The starting design is a 73-residue minibinder that lays its first two helices against an SH3b domain-containing protein from Streptomyces.

Target sequence: MLRTLRRLSALTLIPAALALPLAGTATATSTPPSGIGTGYPLSNYVGTPHPLLDVGTTCTRVTDTRSAKNSEDSGRVITLYLDPRCETPVAIIPPGDGWAWIAEVGAMSYTTSAA

Starting binder: MNKDYDKLLEYLLKEIEALLKEPPSPESRKKAIFLRSQFLQVAHYLERNGKSKSPTAKRLASQFAKYAKYIQQ

Modelled complex:
């Protein structure tokens, strides 16, 4: 019983330091849908990465995406568009491929489809 | 998929044709380098999907070759 209280004593720093981020980390056990690919804010896969989800035919908005990769095991093609309505393709990325330069202004939307 | 592929090739054609109308500059050379990288990735995609000899792909390669020769001078 005292060993359990010692672990709780280590958590007494939570109110002062990181309780909310730790609680946020705990809620991450409710895993969001895994990305099938990765978008990058700069060309050549530079900058803070963000996931691209398997959104299907639903035209989905994206920001900060000037390069992107598609996971080898995704089974999906990622199509990125210049406009927010999925009308002008600027990259078509099969599984296992990447697109090092998408547009100067970046992509504004994407869809996924069968490989 | 074929419509998105055709639209992507049309986009690349419009971009290289616009560059052929611009005087050479450091900015146009930088854009040409990026378009060349896109063309090489499209060529890779076309080969993997058996479409490397399409009329649109041949036209894109021809237009990019004109620009590459111009830039080298």
């Amino acid at each position: 019983m005292l060993r359990t209280l010692r672990r709780l004593s280590a958590l007494t720093l939570i109110p002062a330091a990181l309780a909310l981020p730790l609680a946020g980390t705990a809620t991450a056990t409710s895993t969001p849908p895994s990305g099938i690919g990765t978008g990058y804010p700069l060309s050549n896969y530079v900058g803070t990465p963000h996931p691209l989800l398997d959104v299907g035919t639903t035209c989905t908005r994206v920001t900060d995406t000037r390069s992107a990769k598609n996971s080898e095991d995704s089974g999906r093609v990622i199509t990125l568009y210049l406009d927010p309505r999925c009308e002008t393709p600027v990259a078509i990325i099969p599984p296992g491929d990447g697109w090092a330069w998408i547009a100067e202004v970046g992509a504004m939307s994407y869809t996924t489809s069968a490989a | 998929m074929n419509k998105d592929y055709d639209k992507l090739l049309e986009y690349l054609l419009k971009e290289i044709e616009a560059l052929l109308k611009e005087p050479p500059s450091p900015e146009s050379r930088k854009k040409a380098i990026f378009l060349r990288s896109q063309f090489l990735q499209v060529a890779h995609y076309l080969e993997r999907n058996g479409k490397s000899k399409s009329p649109t792909a041949k036209r894109l390669a021809s237009q990019f070759a004109k620009y590459a020769k111009y830039i080298q001078q």

On helix 1, binder L8 nestles among target P89, V90, I92 and W99. Around it, binder D4 and K7 touch target P89, Y5 meets target I92, and Y11 covers target L82, T88 and V90. D4 also hydrogen-bonds to target Y81.

On helix 2, binder F34 rests against target W101, Q41 and V42 against target W99, and Y45 against target P94. Binder Q41 also hydrogen-bonds to the backbone of target G98, and R48 forms a salt bridge with target D97.

All structures here are computed, so every effect on binding is a prediction, not a measurement. Each mutant is made from the template, the best design so far.

What happens when K7Y puts an aromatic ring on binder helix 1?

Result: Predicted affinity falls sharply. The lysine lies against target P89, whereas the mutant cannot be placed reliably on the target. Rings often stack well on proline, but this one may be too bulky for the site.

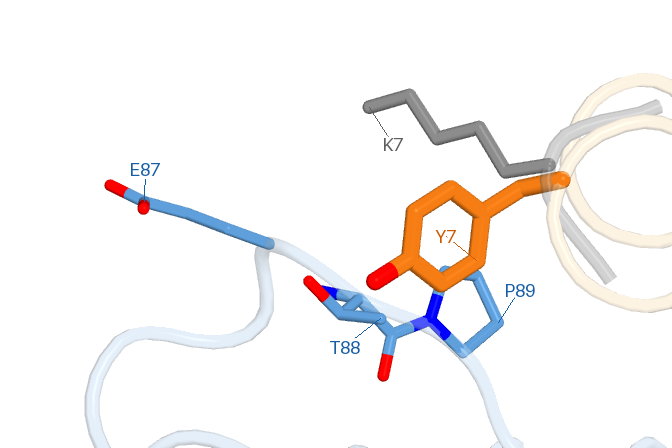
K7Y overlaid on the template's pose, with the old side chain gray, the new one orange, and target E87, T88 and P89 blue. These views use one predicted model apiece and draw its polar contacts as dashes; some don't hold up in repeat predictions, and the text doesn't count them.

How does the binder respond to L8D?

Result: It is predicted to bind far more weakly. Leucine fills the nonpolar patch formed by target P89, V90, I92 and W99, and with aspartate no dependable complex emerges. Burying a charge there is probably costly.

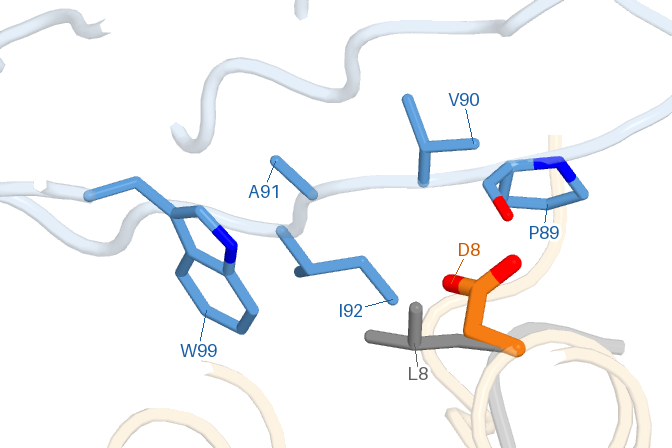
L8D overlaid on the template's pose, beside target P89, V90, I92 and W99.

What about L8F, which keeps that position hydrophobic?

Result: Predicted affinity falls steeply, and the binder's placement becomes uncertain. Taken with L8D, this suggests that the patch around target V90 and I92 selects for leucine's size and shape as well as its oiliness.

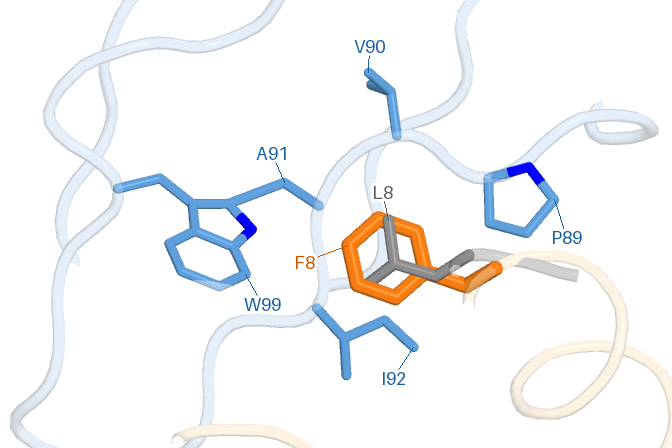
L8F with target P89, V90, A91, I92 and W99.

What does Y11Q do, one turn further along helix 1?

Result: The mutant is predicted to bind much more weakly. Tyrosine spans target L82, T88 and V90, a surface that a flexible, polar glutamine probably cannot cover. The model is too uncertain to show its contacts.

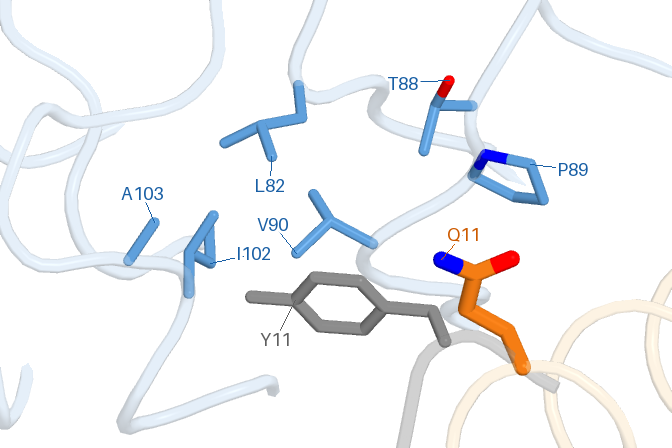
Y11Q near target L82, T88 and V90.

How does a charge reversal on binder helix 2, K31E, fare?

Result: Predicted affinity falls a long way. The lysine has no consistent target partner and the mutant has no clear binding mode, so contacts do not explain it. Repulsion from nearby target E104 is one possibility.

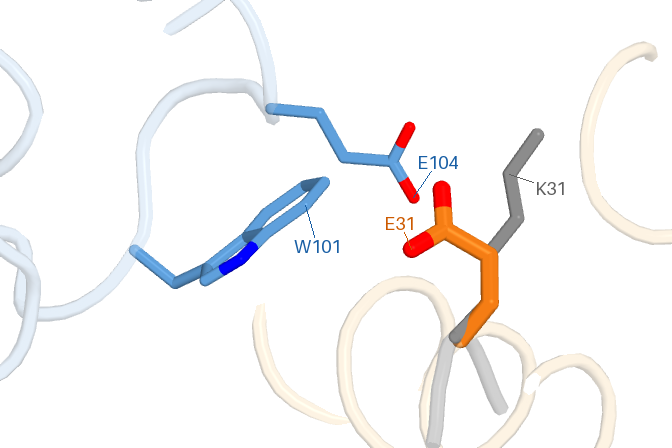
K31E superimposed on the template's pose, near target W101 and E104.

What follows when Y11L swaps the binder's tyrosine for an aliphatic side chain?

Result: The binder is predicted to bind far more weakly. No trustworthy arrangement replaces the ring's contacts with target L82, T88 and V90. Hydrophobic character alone seems insufficient here.

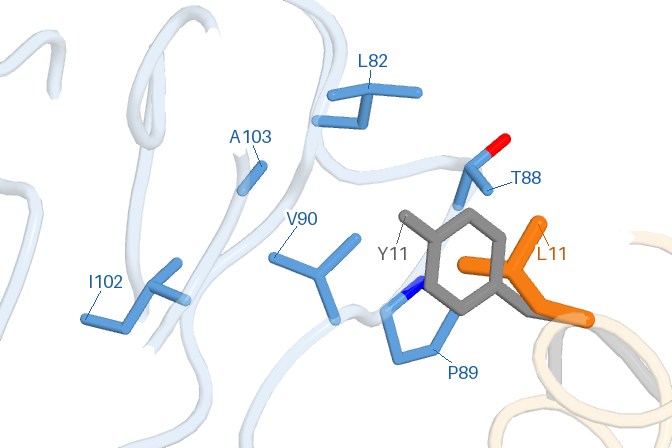
Y11L placed on the template's pose, with target L82, T88 and V90.

What is the effect of R48Y on helix 2?

Result: There is a large fall in predicted affinity. Tyrosine cannot reproduce the arginine's salt bridge to target D97, which may be why the mutant finds no well-defined position on the target.

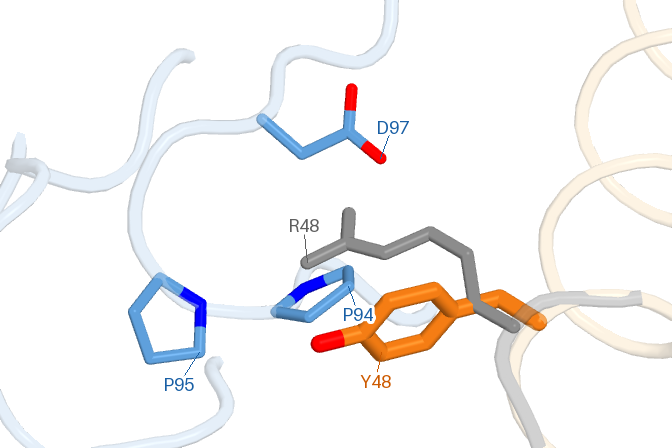
R48Y beside target P94, P95 and D97.

How does F34P, earlier in the same helix, affect the binder?

Result: It is predicted to bind more weakly. Phenylalanine leans on target W101, while the proline mutant's contacts are unresolved. Proline removes the aromatic surface and lacks a backbone NH, so it may also disturb the helix.

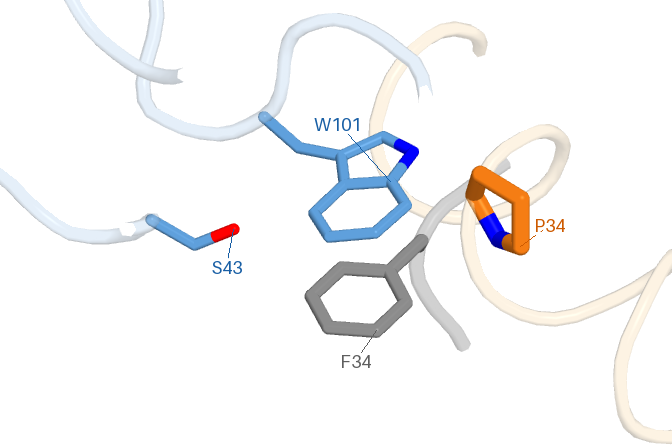
F34P with target S43 and W101.

What comes of Y45E on binder helix 2?

Result: Predicted affinity falls heavily. The tyrosine sits against target P94, and the glutamate mutant docks without any certainty. Losing the ring against proline, and adding an acid near target D97, could both contribute.

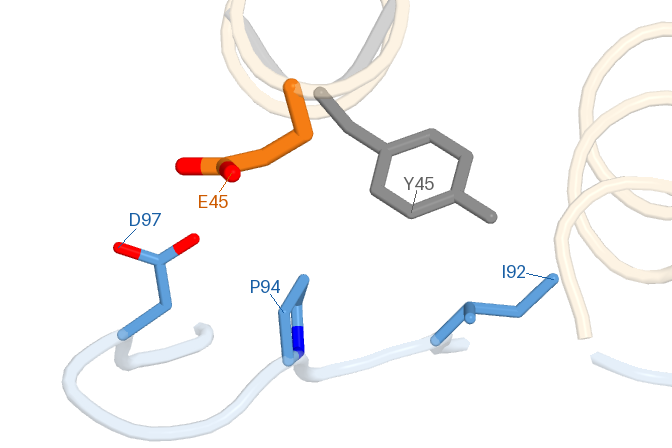
Y45E overlaid on the template's pose, near target I92, P94 and D97.

What if R48N gives the binder a small, neutral amide?

Result: The mutant is predicted to bind more weakly, and its orientation is unclear. Asparagine has neither the charge nor the reach that arginine uses to pair with target D97, a likely source of the loss.

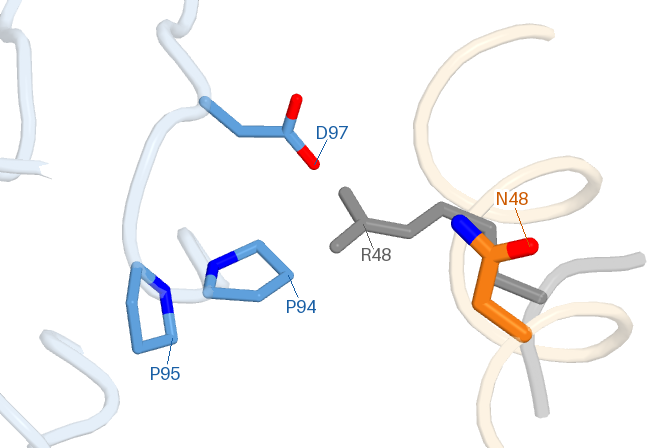
R48N near target P94, P95 and D97.

How does K31R, which keeps the binder's positive charge, compare?

Result: Predicted affinity is essentially unchanged, and the template keeps its lysine. Neither side chain holds a stable contact with the target. Set beside K31E, this hints that charge matters more than shape here.

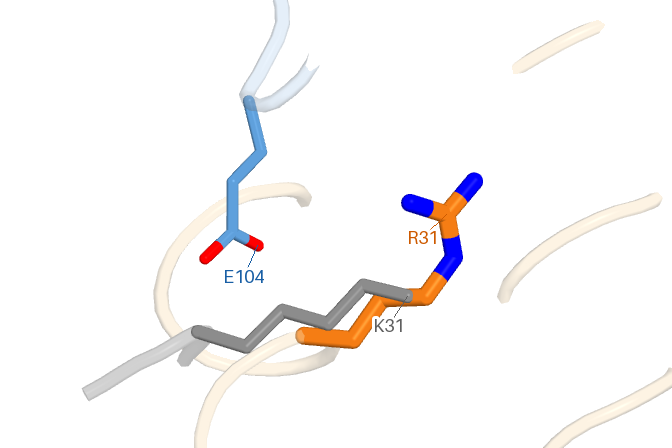
K31R with target E104.

What does Q41F do in the middle of helix 2?

Result: The binder is predicted to bind much more weakly. Glutamine lies against target W99 and hydrogen-bonds to the backbone of target G98. Phenylalanine's side chain cannot make that bond and may crowd the site, though no reliable complex is available to confirm this.

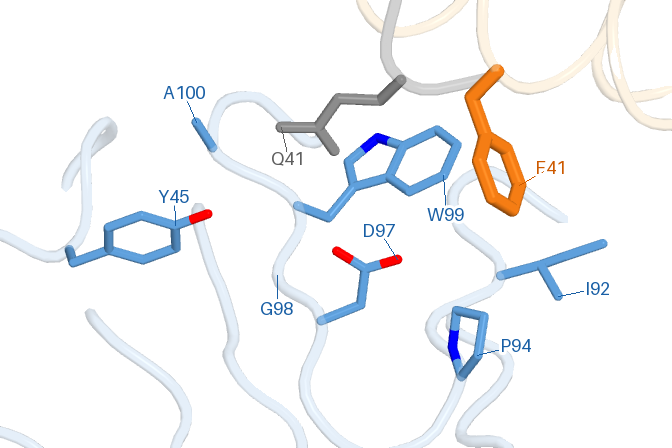
Q41F among target I92, P94, G98 and W99.

What happens with the nonpolar ring of R48F?

Result: Predicted affinity falls, and the binding geometry is left in doubt. Like tyrosine and asparagine, phenylalanine gives up the charge that pairs with target D97, suggesting that this template relies on that attraction.

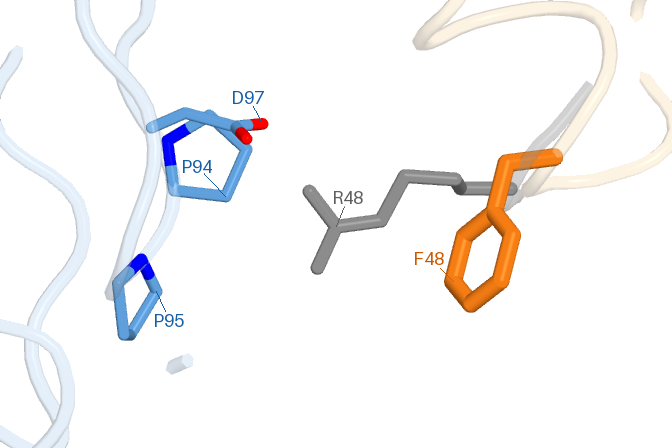
R48F superimposed on the template's pose, beside target P94, P95 and D97.

How does Q38L on binder helix 2 turn out?

Result: Predicted affinity falls sharply. Glutamine only grazes target V90, W101 and I102, and the leucine mutant has no settled placement. Despite those nonpolar neighbors, the site may need a polar group or a different shape.

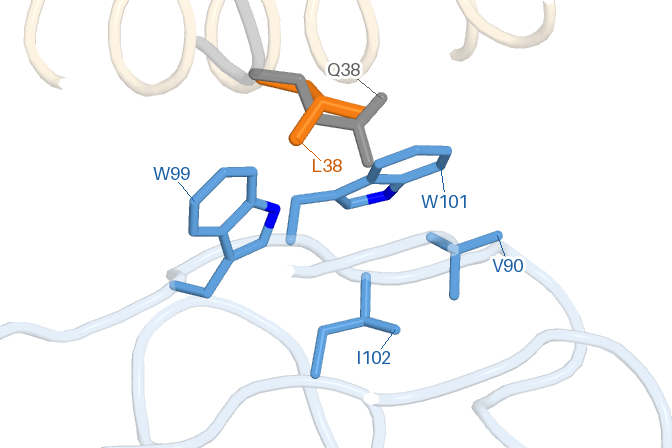
Q38L with target V90, W99, W101 and I102.

And Q38N, which shortens the same side chain by one carbon?

Result: The mutant is predicted to bind far more tightly and becomes the template. Where glutamine made only glancing contact, asparagine rests against target W99 and hydrogen-bonds both to it and to the backbone of target W101. The shorter side chain appears to position its amide for bonds that leucine cannot offer. The gain comes even though binder R48 loses its salt bridge to target D97.

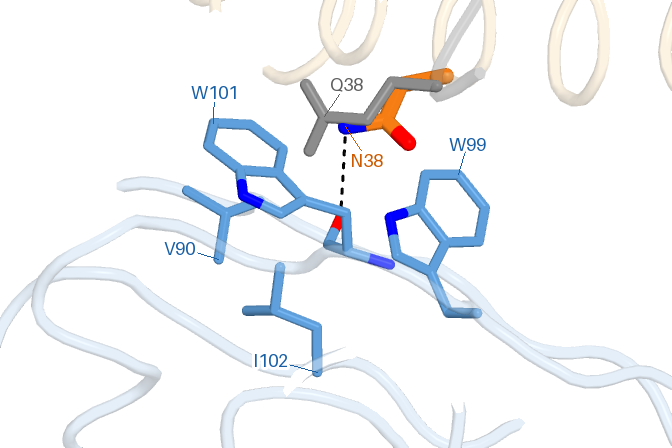
Q38N with target V90, W99, W101 and I102.

With N38 in place, what does Y11N do on helix 1?

Result: Predicted affinity falls greatly. The template's tyrosine still covers target L82, T88 and V90, but the mutant cannot be positioned with confidence. As with glutamine and leucine, the side chain probably cannot span the same surface.

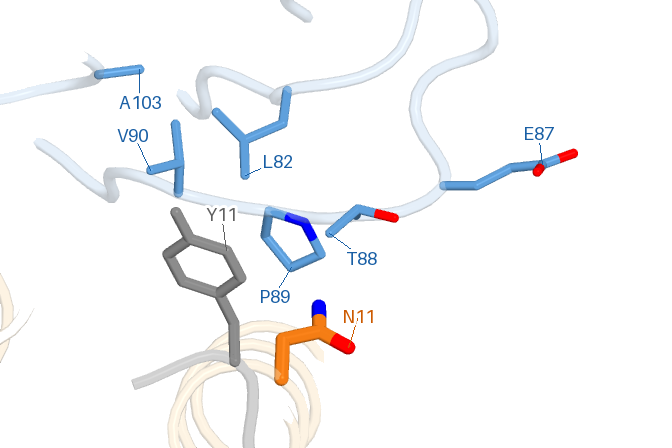
Y11N near target L82, T88 and V90.

What is the effect of D4N, which removes a charge near the binder's N terminus?

Result: Predicted affinity rises, and the substitution joins Q38N in the template. Both aspartate and asparagine touch target P89, and the starting hydrogen bond to target Y81 is already absent, so contacts do not explain the gain. Shedding a negative charge may suit a target face that carries acids such as E87.

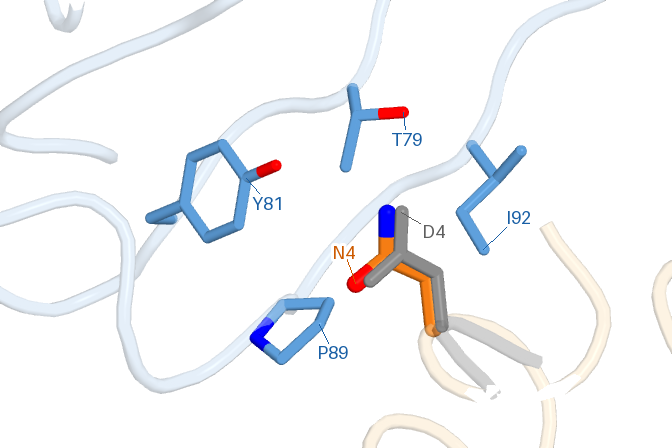
D4N beside target T79, Y81, P89 and I92.

What if N49K adds a positive charge to binder helix 2?

Result: This mutant is predicted to bind more weakly. Neither residue has a lasting contact with the target, yet binder Y11, on the other helix, loses touch with target T88. A small shift in how the binder sits may be responsible.

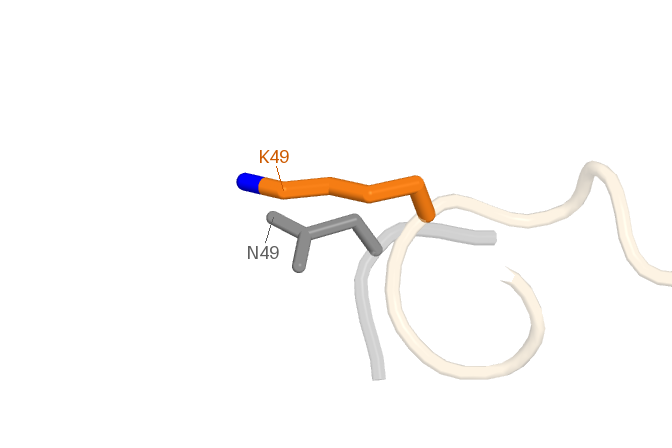
N49K, with no target residue close enough to be drawn.

How does Y11F, which removes only the tyrosine's hydroxyl, affect the binder?

Result: It is predicted to bind far more weakly. In this template tyrosine contacts target T88 and V90, while phenylalanine keeps only V90. Together with the glutamine, leucine and asparagine mutants, this suggests that the site needs the whole tyrosine, hydroxyl included.

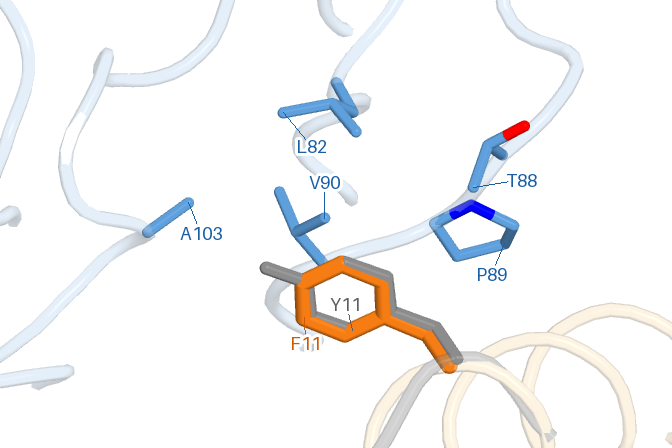
Y11F near target L82, T88 and V90.

The best design overall is D4N/Q38N, which is predicted to bind far more tightly than the start and has a confidently modeled interface.

Final binder: MNKNYDKLLEYLLKEIEALLKEPPSPESRKKAIFLRSNFLQVAHYLERNGKSKSPTAKRLASQFAKYAKYIQQ

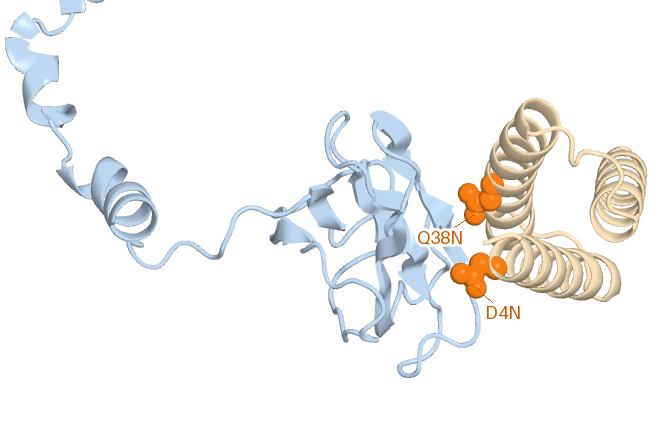
The final complex, with the target pale blue, the binder pale orange, and the side chains changed by D4N/Q38N as orange spheres.

For this target, the predictions favor a closely fitted nonpolar surface with a few precisely placed amides. Binder helix 1 does best with leucine at position 8, against target P89 through I92 and W99, and tyrosine at 11, over target T88 and V90. Binder Y5 and K7 flank them, and a neutral amide is preferred to an acid at 4. On helix 2, a short asparagine at 38 bonds to target W99 and the W101 backbone, while glutamine at 41 reaches the backbone of target G98. Binder K31, F34 and L35 lie against target W101, V42 against target W99, and Y45 against target P94.

The predictions disfavor a charge or a ring at binder position 8, tyrosine at 7, every tested replacement of Y11, acids at 31 or 45, proline at 34, lysine at 49, and hydrophobic replacements for the amides at 38 and 41. They also favor arginine at 48, although that preference comes from the starting design, and its salt bridge is absent from the final interface.